The starting design was a 63-residue minibinder directed at a thiol:disulfide interchange protein from Caballeronia.

Target: MIGLRSLPAAFVISSALLLSGQTATADEEASATQMQGRQIDFASLPLDHAIKTVQGNGRRKLAVFADPYCPYCAALERRLWQVSDVTIYTFLFPILTAESKPMAAAIWCAPERAKAWRAWMLDGRPPARASCDCAPLESNLALAQGLGVRITPTIIVANGELVTGAIRLDDLKSLLTP

Starting binder: NVDFESYRRAAEGAHDAEGRENAAIFIMFAEYMLNNGFKMSPEERKELEDLLARLKQVLKENQ

Backbone model:
Amino acid sequence: MIGLRSLPAAFVISSALLLSGQTATADEEASATQMQGRQIDFASLPLDHAIKTVQGNGRRKLAVFADPYCPYCAALERRLWQVSDVTIYTFLFPILTAESKPMAAAIWCAPERAKAWRAWMLDGRPPARASCDCAPLESNLALAQGLGVRITPTIIVANGELVTGAIRLDDLKSLLTP
Amino acid sequence: NVDFESYRRAAEGAHDAEGRENAAIFIMFAEYMLNNGFKMSPEERKELEDLLARLKQVLKENQ
Repeated sequence: MIGLRSLPAAFVISSALLLSGQTATADEEASATQMQGRQIDFASLPLDHAIKTVQGNGRRKLAVFADPYCPYCAALERRLWQVSDVTIYTFLFPILTAESKPMAAAIWCAPERAKAWRAWMLDGRPPARASCDCAPLESNLALAQGLGVRITPTIIVANGELVTGAIRLDDLKSLLTP
Repeated sequence: NVDFESYRRAAEGAHDAEGRENAAIFIMFAEYMLNNGFKMSPEERKELEDLLARLKQVLKENQ
């Protein structure tokens, strides 16, 4: 009845990839890949490791993974500036260039880090060099890996959806509508 | 590494207000990198300089 070379066999091959999930206990990468299909629990995010920016009454929330040398992250930041009644949690995610980590550290260590982030992303004004405990930046790299966040910008909506890229302002407003 | 394809797309997309805003942002990053000791090969520097000139020209033409 069932042909061994029918189209269902192609889907069985996909199921065979699920069988390799037993090797995921020995291979954290395979296990992490399998878990990337799960919805993010926004409440579980380590928000104290993010740059917090409050606009208006701040009732609506989103998180952004962003690299300081990502032009599309800067485009998204400019669009976020135009949104009212939002709290933005920016997880610095320095992955794009060798200069990304030093710049992220300078922004994180700035006395007013939200101001420093926006001065850099909107105006190209770099922060003064500063040093502080940058353990949150290392934590953000590990967090992104565990969530399957691999590109910038990546948005996490309060309902746990991941959205990638510098989406248009109208789409951003729609994501924030209850 | 510099993502030159994104810079090319920004130049190609500078035909409406949002695309022109994106082009201005890419110009800001290119100018910073070229003038502030950002590490790149001579070939990468030349390509970024050419893309910067292209972005500026397209922005001028579409104002």

The binder sat mainly on its second helix. Ile25, Phe26, Phe29 and Tyr32 covered a largely hydrophobic target patch around Tyr69, Pro71, Tyr72 and Trp120, flanked by the loop residue Phe38. At the other end, Asp16, Glu18 and Asn22 met the target's Arg79 and Arg168. Throughout, residues numbered up to 63 are the binder's and higher numbers are the target's.

All structures and outcomes here were computed, not measured. Each variant was built on, and compared with, the incumbent, the best design so far.

## Variant 1: Tyr32Lys

Tyr32, on the second helix, rested against the target's Tyr69, Trp120 and Pro126. Predicted binding worsened with lysine there. The new side chain hydrogen-bonded to the Trp120 backbone and reached Gly124, but left Tyr69 and Pro126. The bond apparently could not replace the ring's packing.

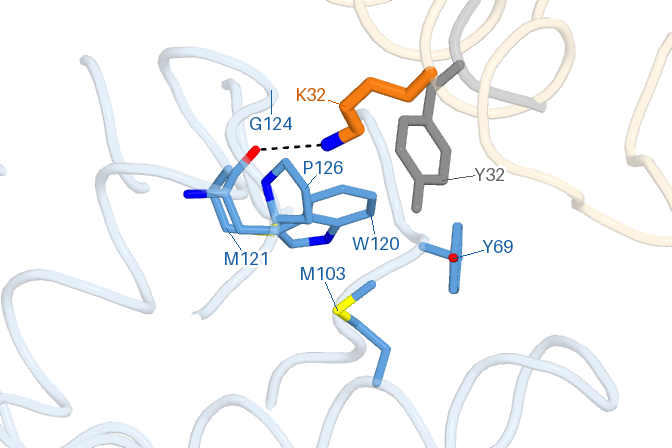
Tyr32Lys near Tyr69, Trp120 and Pro126, with the old side chain gray, the new one orange and target residues blue. Throughout, dashed lines are the polar contacts of just the one model drawn; the text follows the consensus of the predictions, so the two can differ.

## Variant 2: Phe26Thr

Phe26, in the middle of that helix, lay against the target's Pro71 and Tyr72. The computed outcome was a large loss. Threonine touched only Pro71, probably being too short to span both rings, and new contacts from the binder's Asp3 and Tyr7 did not compensate.

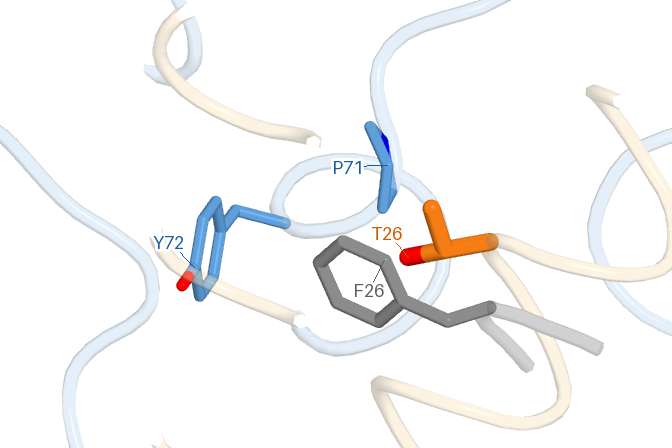
Phe26Thr with target Pro71 and Tyr72.

## Variant 3: Ile25Trp

The neighboring Ile25 fitted among the target's Pro71, Ala74, Ala75 and Arg78. For tryptophan, the predicted verdict was strongly unfavorable. It kept all those partners and added Leu122, so the contacts alone did not explain the result. The indole may have been too bulky for this spot.

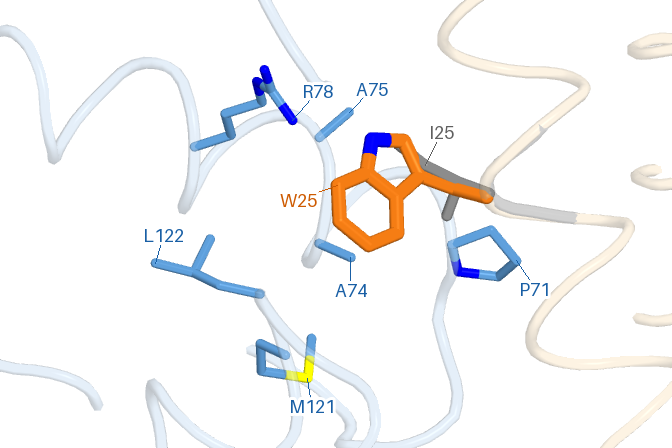
Ile25Trp near target Pro71, Ala74, Arg78 and Leu122, with the old binder overlaid on the new pose.

## Variant 4: Phe38Ile

From its loop, Phe38 contacted the target's Tyr69, Thr97 and Glu99. The mutation greatly weakened modelled binding. Isoleucine retained only Glu99, suggesting that hydrophobicity was insufficient without the ring's reach and flat face.

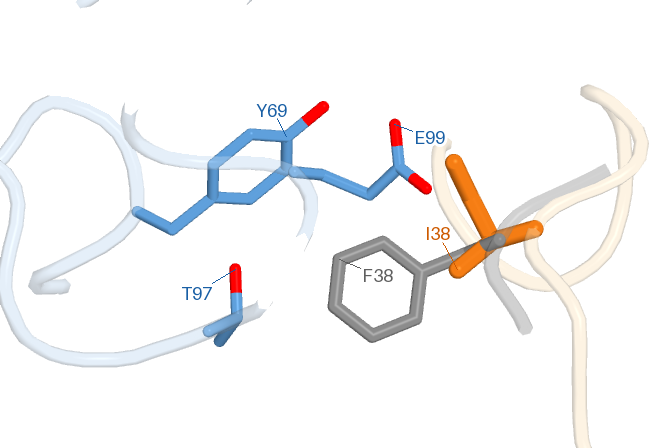
Phe38Ile with target Tyr69, Thr97 and Glu99.

## Variant 5: Tyr32Leu

Leucine replaced the tyrosine that bridged the target's Tyr69, Trp120 and Pro126. Predicted affinity fell. Leu32 touched Trp120 and Gly124 but, like lysine, missed Tyr69 and Pro126. Since a charged and a nonpolar replacement both suffered, the missing ring was the likely cause.

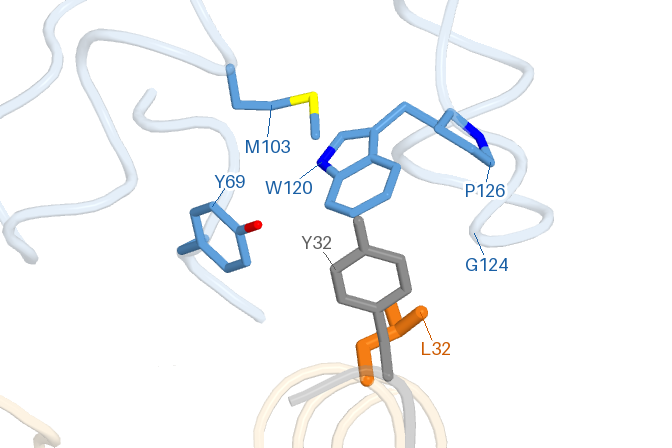
Tyr32Leu near target Tyr69, Trp120, Gly124 and Pro126.

## Variant 6: Phe29Tyr and Phe38Leu

The helical Phe29 nestled among the target's Tyr69, Pro71, Ala74 and Trp120, while Phe38 met Tyr69, Thr97 and Glu99. This variant was predicted to perform far worse than the incumbent. Tyr29 hydrogen-bonded to the Pro68 backbone but lost Trp120, and Leu38 lost Thr97. Either disruption could have been responsible.

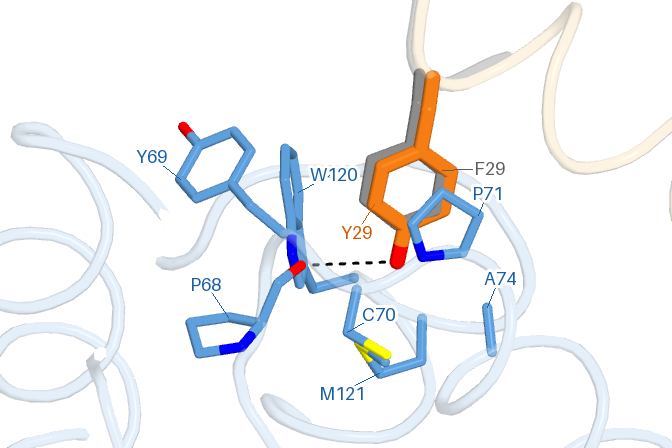
Phe29Tyr near target Pro68, Tyr69, Pro71 and Trp120.

## Variant 7: Glu18Leu and Lys39Phe

Glu18, early in the second helix, formed salt bridges with the target's Arg79 and Arg168; the loop residue Lys39 only grazed Glu99. Computed binding worsened sharply. The binder shifted, and neither new residue held a lasting contact. Losing the salt bridges was the likelier cause, though the mutations were not separated.

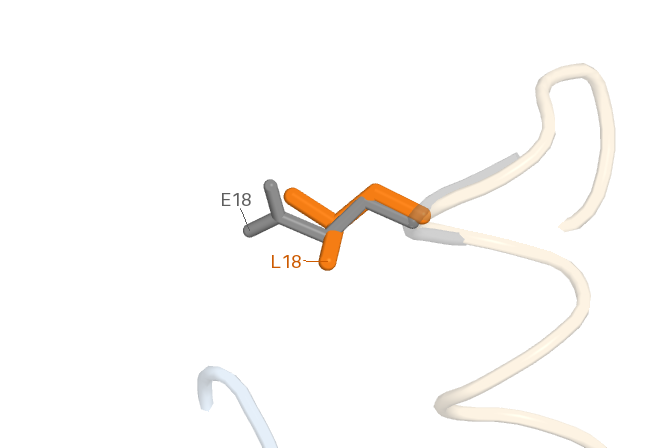
Glu18Leu, with the old binder overlaid on the new pose and no target residue near enough to draw.

## Variant 8: Phe26His

Histidine replaced the phenylalanine lying on the target's Pro71 and Tyr72. The predicted outcome was a gain, and this variant became the incumbent. His26 kept both partners, while the binder's Asn22 gained Tyr72 and Tyr7 gained Pro71. Perhaps a smaller, more polar ring preserved the packing that threonine had lost while letting its neighbors settle closer.

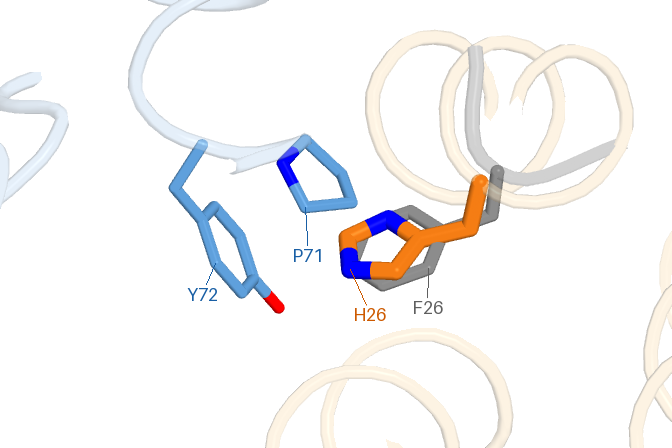
Phe26His with target Pro71 and Tyr72.

## Variant 9: Met40Leu

Met40, in a loop, had no persistent target contact. The modelled verdict was neutral, so methionine stayed. Leucine also made no contact. The binder's Tyr32 slipped off Pro126 and Met33 off Tyr69, which suggested that those contacts mattered little.

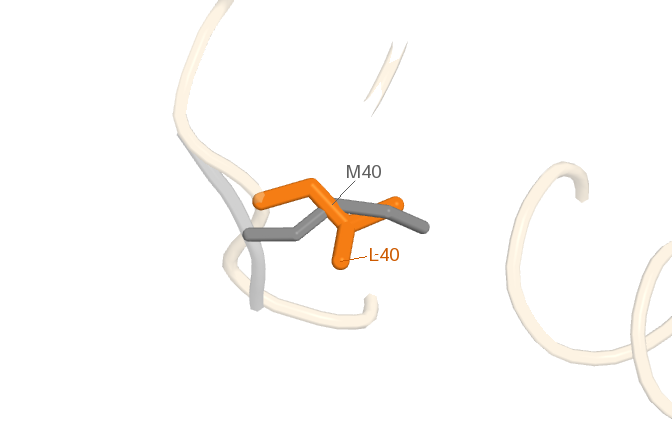
Met40Leu, with no target residue near enough to draw.

## Variant 10: Asn22Asp and Met28Arg

On the second helix, Asn22 touched the target's Tyr72 and hydrogen-bonded to Arg79, while Met28 only brushed the stretch from Trp120 to Gly124. Predicted binding improved, and both mutations entered the incumbent.

Asp22 kept Tyr72 and formed a salt bridge with Arg79, which the binder's Glu21 released. Arg28 hydrogen-bonded to the backbone of Trp120 and Met121, and Ser6 and Arg9 on the binder's first helix reached Tyr72. An acid suits an arginine partner, and arginine suits exposed backbone carbonyls, but neither mutation could be credited alone.

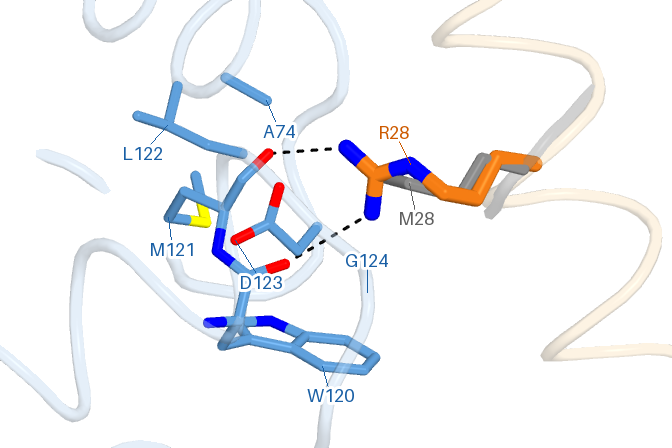
Met28Arg near target Trp120, Met121 and Gly124.

## Variant 11: Glu18Asp and Glu21Met

Glu18 paired with the target's Arg79 and Arg168 and hydrogen-bonded to the Leu169 backbone. Glu21, one turn along, paired with Arg78. Expected affinity held steady, and neither mutation was kept. Asp18 preserved the glutamate's interactions, while Met21 traded its salt bridge for packing against Arg78 and Arg79. Charge at position 18 seemed to matter more than length.

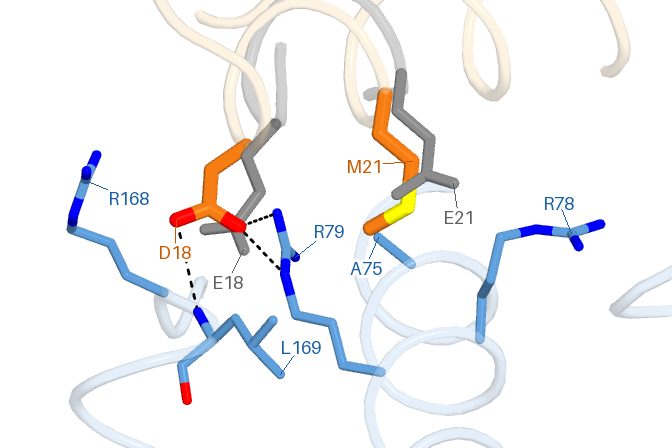
Glu18Asp and Glu21Met near target Arg78, Arg79, Arg168 and Leu169.

## Variant 12: Arg28Lys and Tyr32Phe

Arg28 bonded to the target backbone at Trp120 and Met121, and Tyr32 now lay on Tyr69 and Trp120. The variant was computed to be on par with the incumbent, which stood. Phe32 kept both aromatic partners, implying that the hydroxyl was dispensable. Lys28 lost the backbone bonds and sat near the like-charged Arg78; the contacts did not explain why this cost so little.

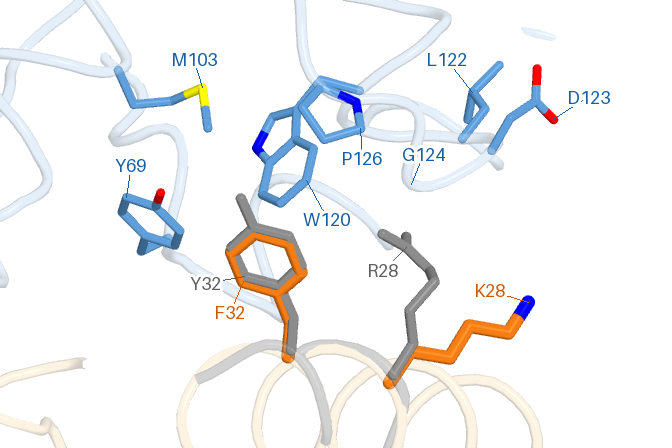
Arg28Lys and Tyr32Phe near target Tyr69, Trp120 and Gly124.

## Variant 13: Asp16Gly

Asp16, in the loop before the second helix, formed a salt bridge with the target's Arg168. Predicted binding stayed about the same, and aspartate was retained. Glycine made no stable contact. The bridge may have been redundant because Glu18 also engaged Arg168.

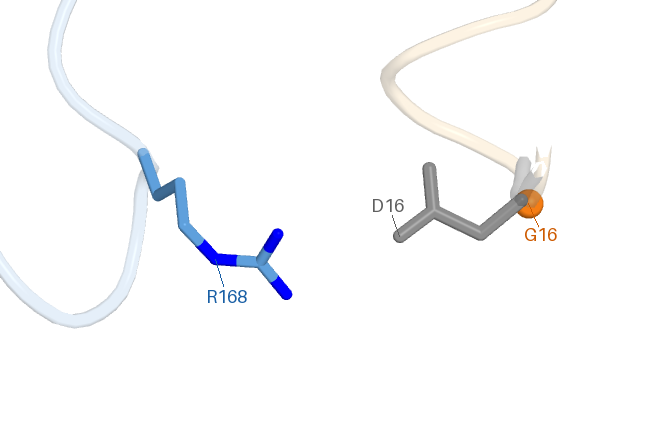
Asp16Gly with target Arg168.

## Variant 14: Phe29Glu and Phe38Tyr

Both phenylalanines touched the target's Tyr69, with Phe29 also covering Pro71, Ala74 and Trp120, and Phe38 reaching Thr97 and Glu99. The modelled outcome was a heavy loss. No reliable binding arrangement emerged, so new contacts could not be assigned. Placing a charge in the hydrophobic center was a plausible cause, but Tyr38 could also have contributed.

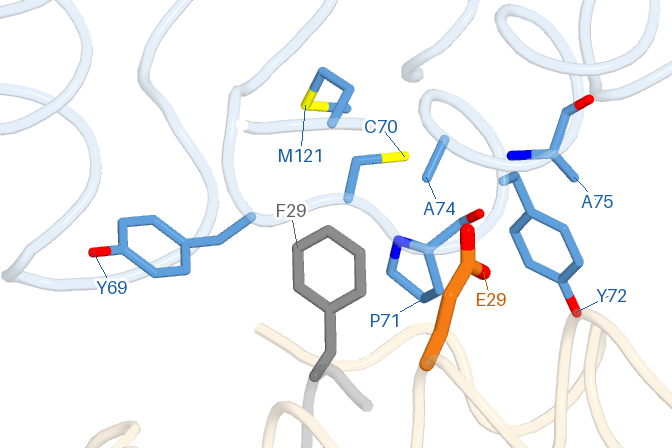
Phe29Glu near target Tyr69, Pro71 and Ala74.

## Variant 15: Asn1Gly and Val2Ile

At the binder's N-terminus, Asn1 skimmed the target's Leu96 and Thr97, and Val2 had no regular partner. The predicted verdict was neutral, and the incumbent remained. Gly1 made a backbone-to-backbone hydrogen bond with Leu96, while Ile2 lightly touched Leu96 and Thr97. Contacts from a presumably mobile terminus seemed to add little.

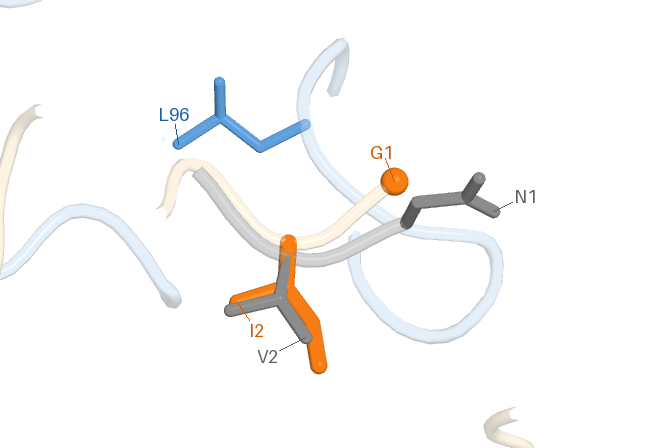
Asn1Gly and Val2Ile with target Leu96.

## Variant 16: Glu21Gln and Arg28Lys

Glu21 formed a salt bridge with the target's Arg78, and Arg28 bonded to the Trp120 and Met121 backbone. Computed binding was essentially unchanged, and neither mutation was adopted. Gln21 still lay against Arg78 without the charge pairing, Lys28 again approached that arginine, and Phe29 lost Trp120. The surrendered interactions appeared nonessential, casting doubt on how much Arg28's bonds had contributed in variant 10.

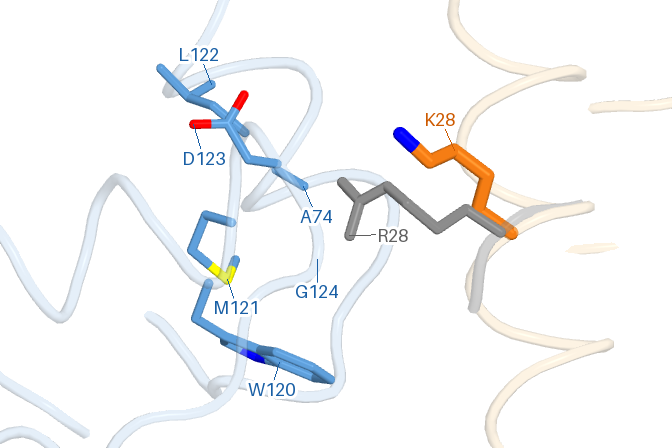
Arg28Lys near target Trp120, Met121 and Gly124.

## The final design

The best design overall was variant 10, carrying Asn22Asp, Phe26His and Met28Arg. It was predicted to bind far better than the start, with a confidently modelled interface.

Final binder: NVDFESYRRAAEGAHDAEGREDAAIHIRFAEYMLNNGFKMSPEERKELEDLLARLKQVLKENQ

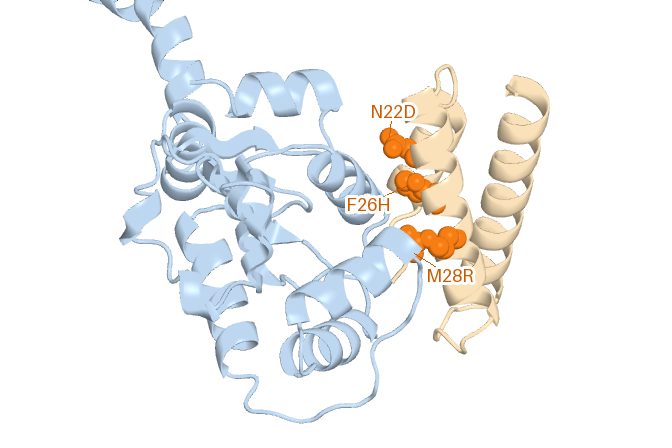
The final complex, with the target pale blue, the binder pale orange and the mutated side chains as orange spheres.

The predictions favored rings over the target's Tyr69, Pro71, Tyr72 and Trp120. In the binder, that meant histidine or, less favorably, phenylalanine at 26, tyrosine or phenylalanine at 32, and phenylalanine at 29 and 38, although position 29 was never changed alone. Beside them, position 25 preferred compact isoleucine to tryptophan.

Facing the target's Arg79 and Arg168, the predictions favored acids: glutamate or aspartate at binder position 18, and probably aspartate at 22. Arginine at 28 fitted the target backbone, but lysine was tolerated, as were the changes tried at 1, 2, 16, 21 and 40.

The predictions argued against non-aromatic replacements at 26, 32 and 38, added bulk at 25 and, from paired mutations only, polar groups at 29 or loss of the acid at 18. Extra peripheral contacts did not make up for disturbing this core.